Q: What surface of the target does the binder cover?

A: A mostly helical patch on an HTH MarR-type domain-containing protein, where acidic side chains lie among hydrophobic ones. The binder is a nanobody. Every structure and binding effect described here is computed rather than measured.

Q: The target sequence is: MLNTYIKECLYFTANRLSRVITKMAEDEFAASGLSPTYAYLLMAVYEKEGISQKELGEILHLQPSTVTRLVEKLAVKGLVYNRVEGRMSLIYTTDKGKALEKVIHECWMNLRSRYGAILGHAEGDELSLRLYEVSDQLENKD

The starting nanobody is: DVQLQASGGGSVQAGGSLRLSCVASQNISDSWIVGWYRQVPGSQRERVALIGYDTKLYAGSVEGRFTISRDNAKNSIYLQMNNLKPEDSAVYYCRASWSRWYWGQGTQVTVSS

Structure prediction before any mutation:
């Protein structure tokens, strides 16, 4: 029974995988000077300058209060700034924040390559995409 | 908001081919996840094909027969369906995601024996 609970349940297996991958990401993103969470927020801003805090929460799957805190920390570091337009807070990179894009992309590629070398590169990418889809299905069962 | 317009459905004999198209109302890029889902009455929608950045993911039942593709310059997503079988009959929906998921309206595919 214990092996079934540990090996055949998404709760246990997904949480274990999360801890393992987080450690790898922390190691690889260290070169950027940012934790993976902050680096991913910047990656979203690089993709869409003027992204709203609401959109950031949606794409990063974070609570609004968490997004606000992360944006404030990045602003204090001089990496982003916000502009209020109507009821929306829109997020932009500074020149300093934009200068990190190359290093952040390299960290991302190194992380992907590291687990790809272990799992098989195609298999790692397919697993990532499947996990994204499964998460959406479980969150938005309607 | 992004609107997705699906087309290309229709009736075809088993072994035939169809090509589904889906046009997005605004620019999509390689950073968007895009795909096709299908639904038979009384069942949940199931993934047929999905494209991430470089990666394609197919349902096992369609692998080797269906090909998903995208043309970002035309804001379009395609599903080439070859060697169609009666069990492929369903309403097909396109889907896209950047910060949130958007659904297209369905297009009916009917495969007769």
């Amino acid at each position: 029974m214990l092996n079934t609970y540990i090996k055949e349940c998404l709760y246990f297996t997904a949480n274990r995988l999360s801890r393992v991958i987080t450690k790898m990401a922390e190691d690889e993103f260290a070169a950027s000077g940012l934790s993976p969470t902050y680096a991913y927020l910047l990656m979203a801003v690089y993709e869409k300058e003027g992204i709203s805090q609401k959109e950031l929460g949606e794409i990063l799957h974070l609570q609004p209060s968490t997004v606000t805190r992360l944006v404030e920390k990045l602003a204090v570091k001089g990496l982003v700034y916000n502009r209020v337009e109507g009821r929306m807070s829109l997020i932009y990179t500074t020149d300093k924040g934009k200068a990190l894009e190359k290093v952040i992309h390299e960290c991302w590629m190194n992380l992907r390559s590291r687990y790809g070398a272990i799992l098989g590169h195609a298999e790692g990418d397919e697993l990532s995409l499947r996990l994204y889809e499964v998460s959406d299905q479980l969150e938005n069962k309607d | 908001d992004v609107q997705l317009q699906a087309s290309g459905g229709g009736s075809v004999q088993a072994g035939g081919s169809l090509r589904l198209s889906c046009v997005a109302s605004q620019n999509i890029s390689d950073s968007w996840i895009v795909g096709w889902y299908r639904q038979v009455p009384g069942s949940q929608r199931e993934r047929v094909a999905l494209i991430g950045y470089d990666t394609k993911l197919y349902a096992g039942s369609v692998e080797g027969r269906f090909t998903i593709s995208r043309d970002n310059a035309k804001n379009s997503i395609y599903l080439q369906m070859n060697n169609l079988k009666p069990e492929d009959s369903a309403v097909y929906y396109c889907r896209a995601s950047w910060s949130r998921w958007y659904w297209g309206q369905g297009t009916q595919v009917t495969v007769s024996s």

How do they meet?

A: With each chain numbered sequentially, binder I33, L50, T55 and L57 lie along the target's helical stretch from D125 to E133. Binder R47 and R95 form salt bridges with target E133 and D136, while CDR3 also reaches target E47 and I59. Each mutant is made from the best nanobody so far, called the parent.

Q: Do L57->F and S99->G weaken the interaction?

A: Yes, the predicted interaction is far weaker. In the parent, L57 in CDR2 rests against target R130, and S99 in CDR3 against target I59. The mutant cannot be placed reliably, so its contacts are unknown. Added bulk or a looser loop could be responsible. The parent stays.

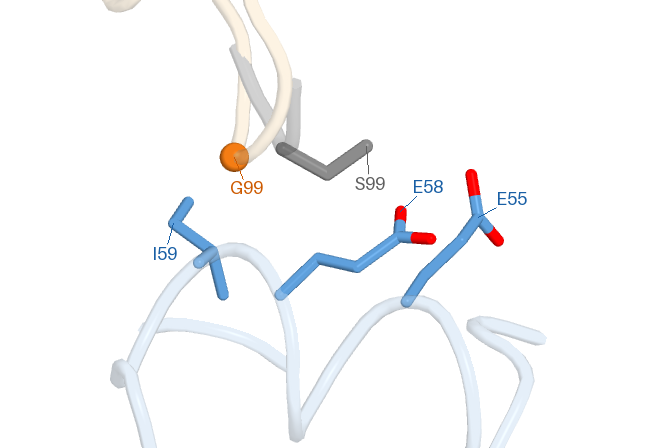
S99->G overlaid on the parent's pose, with the old side chain gray, the new residue orange, and target E55, E58 and I59 blue. Throughout, dashed lines are the polar contacts of just the one model drawn; a bond that most other predictions lack is treated as absent in the text.

Q: Would S97->A with S99->T bind any differently from the parent?

A: No, predicted binding is essentially the same. In CDR3, A97 gives up serine's hydrogen bond to target Y132, and T99 only grazes target E55, E58 and I59. That bond seems dispensable here, unless threonine compensates for it. Neither mutation is kept.

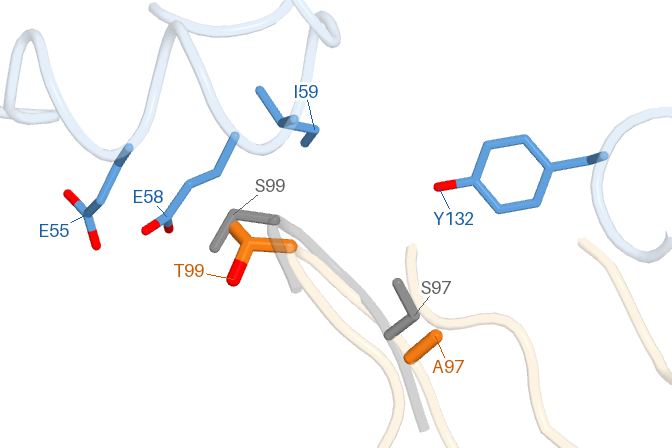
S97->A and S99->T with target E55, E58, I59 and Y132.

Q: In which direction do S31->D and G52->V push binding?

A: Downward, by prediction, so the parent stands. S31 in CDR1 hydrogen-bonds to target E47, and G52 in CDR2 brushes target L129. The mutant's placement is uncertain. Aspartate may repel the target's glutamate, though valine could also contribute.

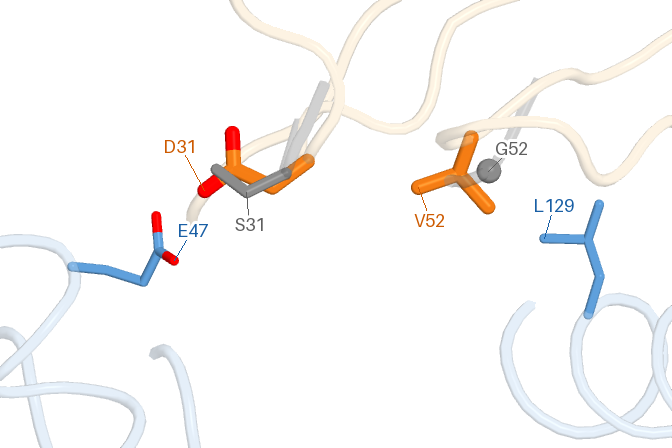
S31->D and G52->V with target E47 and L129.

Q: Do Y53->R and S97->N weaken the interaction?

A: No, the modelled interaction tightens, and this mutant becomes the parent. N97 keeps the hydrogen bond to target Y132, while CDR2 position 53 has no lasting contact before or after. Binder D54 even loses its salt bridge to target R112, so the contacts do not explain the gain.

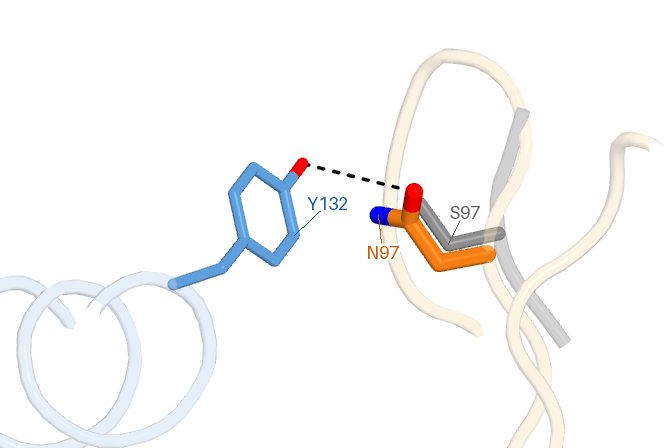
S97->N with target Y132.

Q: Would G52->K with D54->E bind any differently?

A: Yes, it is predicted to bind far more strongly, and both CDR2 mutations carry forward. Where glycine only skims target L129, K52 lies against it, plausibly using lysine's long hydrocarbon stem to cover the leucine. Position 54 has no steady partner either way, but the two effects are not separated. The gain comes despite binder S31, L50 and W98 losing contact with target E47, L129 and K48, respectively.

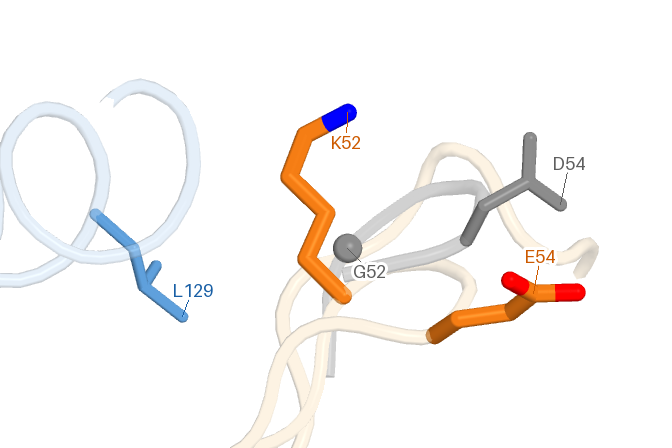
G52->K and D54->E with target L129.

Q: In which direction do R53->Y and N97->G push binding?

A: Sharply downward in the prediction, and neither is kept. In this parent, R53 has no stable contact and N97 only lightly meets target Y132, yet the mutant has no dependable bound arrangement. Those contacts explain little. Glycine may loosen CDR3, or removing a positive charge may reduce attraction to the acidic surface.

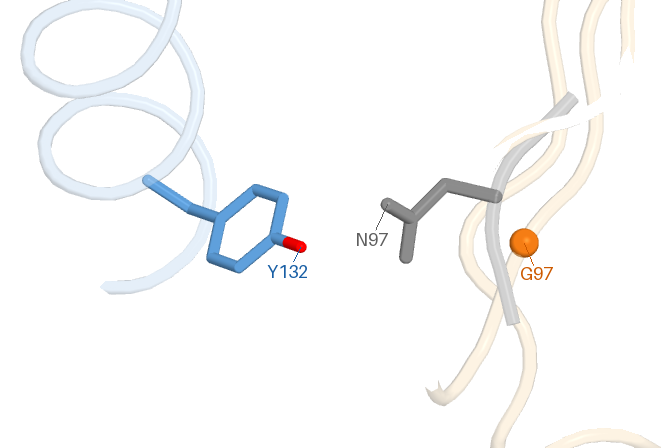
N97->G with target Y132.

Q: Do W98->N and S99->L weaken the interaction?

A: No, it is predicted to tighten, making this the new parent. In CDR3, W98 leans on target E47, whereas N98 finds no steady partner. L99 keeps serine's contact with target I59. Leucine is a more natural hydrophobic match for isoleucine, which may explain the gain, although removing tryptophan could help too.

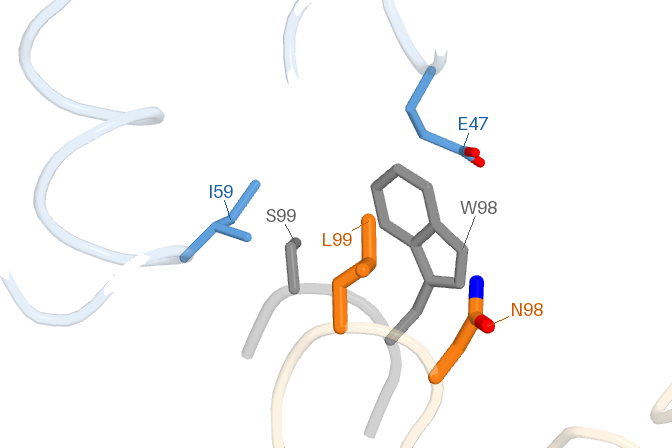
W98->N and S99->L with target E47 and I59.

Q: Would L50->D with L99->M bind any differently?

A: Yes, far more weakly by prediction, so the parent remains. L50 in CDR2 sits against target E133, and L99 against target I59. The new contacts are unresolved, but aspartate would put a negative charge beside that glutamate, which seems harsher than exchanging leucine for methionine.

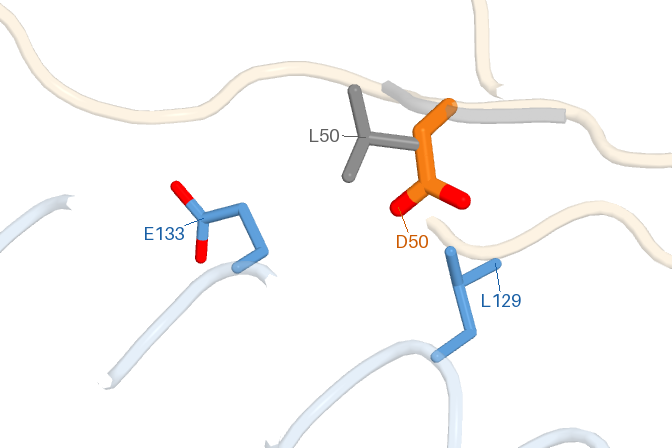
L50->D overlaid on the parent's pose, with target L129 and E133.

Q: In which direction do I33->W and R100->V push binding?

A: Steeply downward, as modelled, and both are dropped. I33 in CDR1 nestles against target L129 and Y132, while R100 in CDR3 just reaches target E58. No reliable complex emerges. Tryptophan may be too large for isoleucine's space, and valine removes a positive charge near an acidic residue.

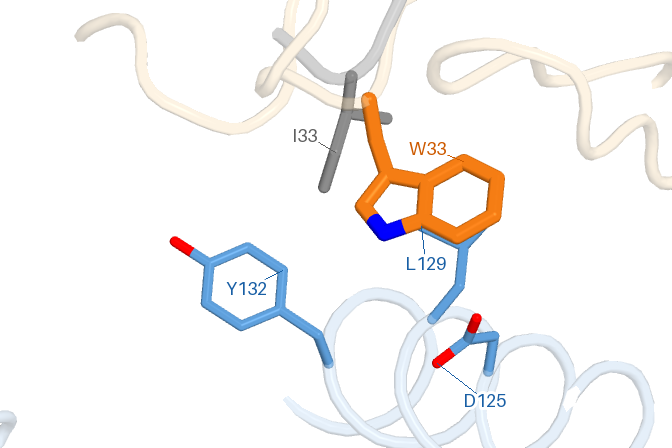
I33->W overlaid on the parent's pose, with target D125, L129 and Y132.

Q: Do L57->F and L99->F weaken the interaction?

A: Yes, greatly in the prediction, and the parent is retained. Its L57 now spans target E126, L129 and R130, while L99 meets target I59. The mutant's fit is undetermined. Both sites stay hydrophobic, so the size or shape of the rings may be the trouble at one or both.

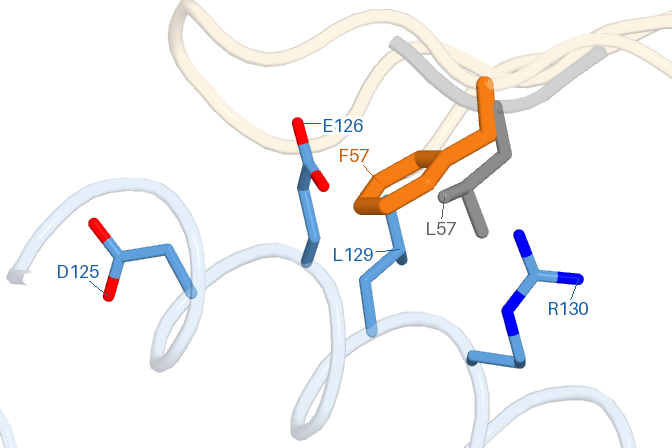
L57->F overlaid on the parent's pose, with target D125, E126, L129 and R130.

Q: Would R95->G with R100->P bind any differently?

A: Yes, it is expected to bind far more weakly and is set aside. CDR3 loses the arginine that forms a salt bridge with target D136 and the one that grazes target E58. Without a trustworthy bound structure, lost charge attraction and a reshaped loop are both plausible causes.

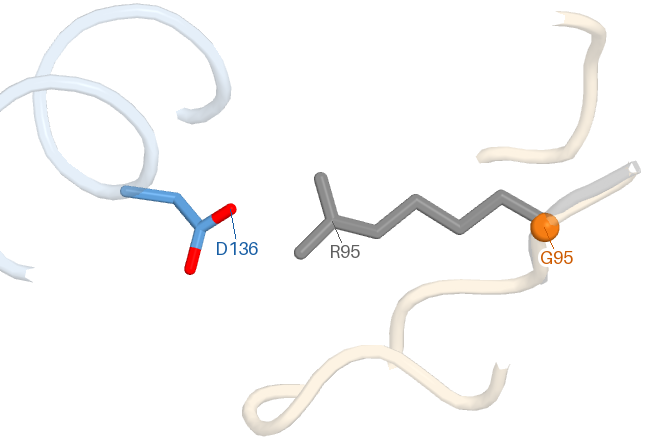
R95->G overlaid on the parent's pose, with target D136.

Q: In which direction do L57->R and R100->E push binding?

A: Far downward, by computation, leaving the parent in place. L57 lies against target E126, L129 and R130, and R100 is near target E58. The mutant's contacts are uncertain, but each mutation could bring like charges together: binder R57 with target R130, and binder E100 with target E58.

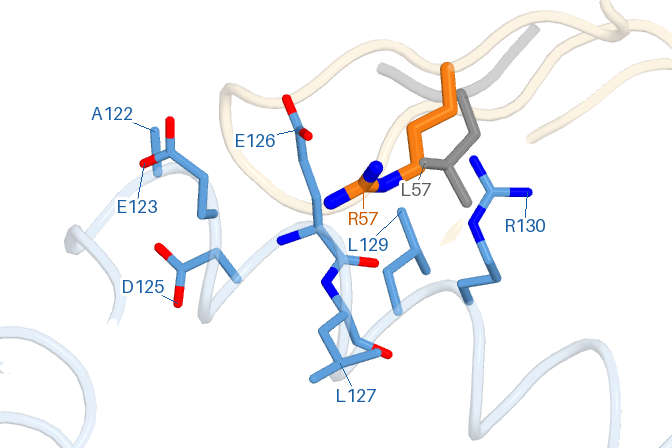
L57->R overlaid on the parent's pose, with target residues including E126, L129 and R130.

Q: Do L57->T and L99->R weaken the interaction?

A: Yes, predicted binding falls a long way, and neither is adopted. The mutant has no clear placement. Shorter, more polar threonine may cover target L129 and its neighbours poorly, while arginine brings a charge to where leucine meets hydrophobic target I59.

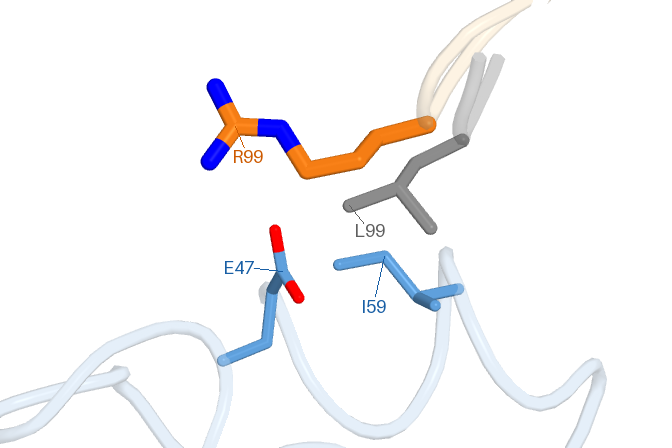
L99->R overlaid on the parent's pose, with target E47 and I59.

Q: Would T55->P with N97->Y bind any differently?

A: Yes, much more weakly in the prediction, so the parent holds. T55 in CDR2 contacts target E126 and L129, and N97 now both rests against and hydrogen-bonds to target Y132. The replacements cannot be located with confidence. Proline may distort CDR2, and tyrosine may crowd a site that accommodates asparagine.

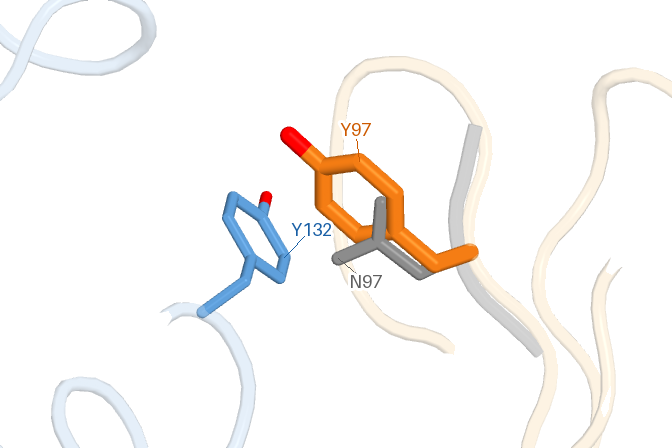
N97->Y overlaid on the parent's pose, with target Y132.

Q: In which direction do L57->Y and L99->F push binding?

A: Strongly downward, as predicted, and the parent is unchanged. Rings replace the leucines facing target L129 and I59, and no convincing complex results. Tyrosine's hydroxyl brings no rescue relative to the double phenylalanine mutant, but both carry F99, so position 57 cannot be blamed alone.

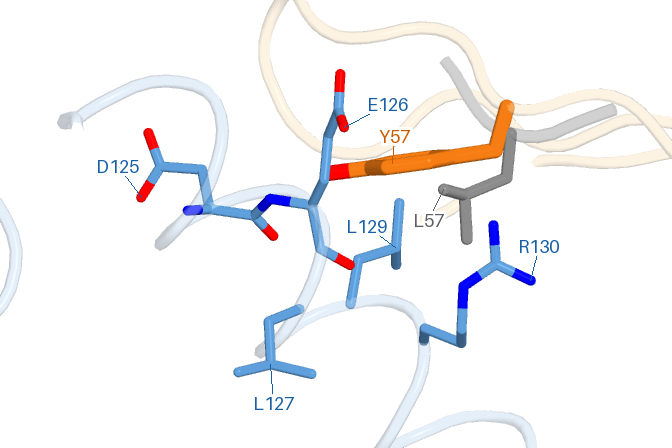
L57->Y overlaid on the parent's pose, with target residues including E126, L129 and R130.

Q: Do N97->G and L99->S weaken the interaction?

A: Yes, the computed interaction is much weaker, and neither is kept. Glycine removes the side chain bonded to target Y132, and serine offers target I59 less hydrophobic surface, though the mutant's actual contacts are unclear. Earlier parents tolerate S99 beside W98, so glycine or the changed surroundings may matter more than serine itself.

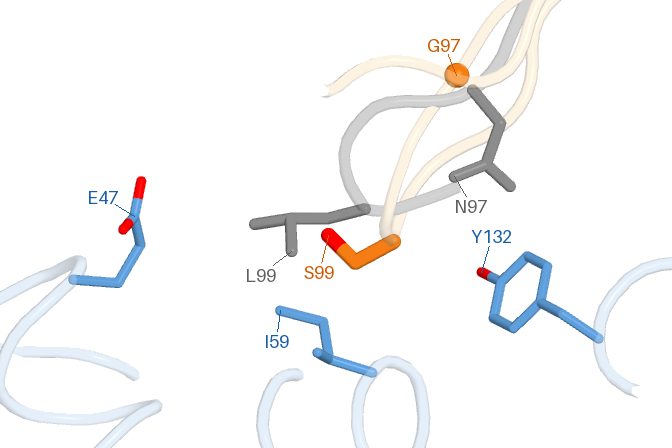
N97->G and L99->S overlaid on the parent's pose, with target E47, I59 and Y132.

Q: Which design comes out best?

A: The one carrying G52->K, Y53->R, D54->E, S97->N, W98->N and S99->L. It is predicted to bind far better than the start, with a confidently modelled interface.

Its sequence is: DVQLQASGGGSVQAGGSLRLSCVASQNISDSWIVGWYRQVPGSQRERVALIKRETKLYAGSVEGRFTISRDNAKNSIYLQMNNLKPEDSAVYYCRANNLRWYWGQGTQVTVSS

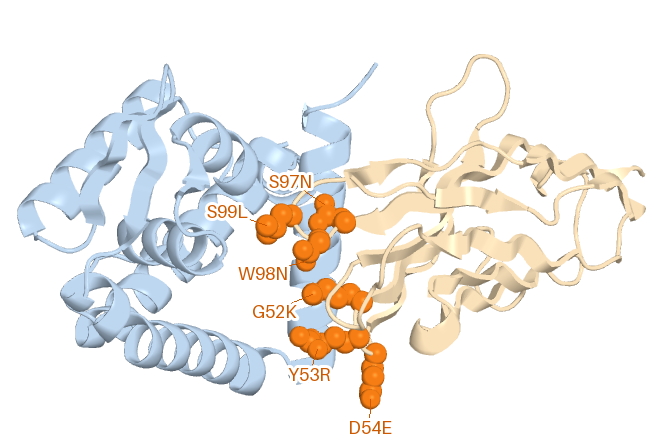
The whole final complex, with the target pale blue, the binder pale orange, and side chains that differ from the start as orange spheres.

Q: What does this target want from a binder?

A: The predictions favor hydrocarbon cover over target L129, supplied by binder I33, T55, L57 and probably the stem of K52, with binder L99 against target I59. They also favor positive charges and hydrogen-bond donors for the acidic residues: framework R47 and Y37 for target E133, with binder L50 alongside, and binder R95 and W101 for target D136. A compact polar side chain, binder N97, suits target Y132.

They disfavor mutants with large rings at binder positions 33, 57, 97 or 99, like charges facing each other, or new glycines and prolines in the contacting loops. Because the mutations come in pairs, each single-position preference remains an inference.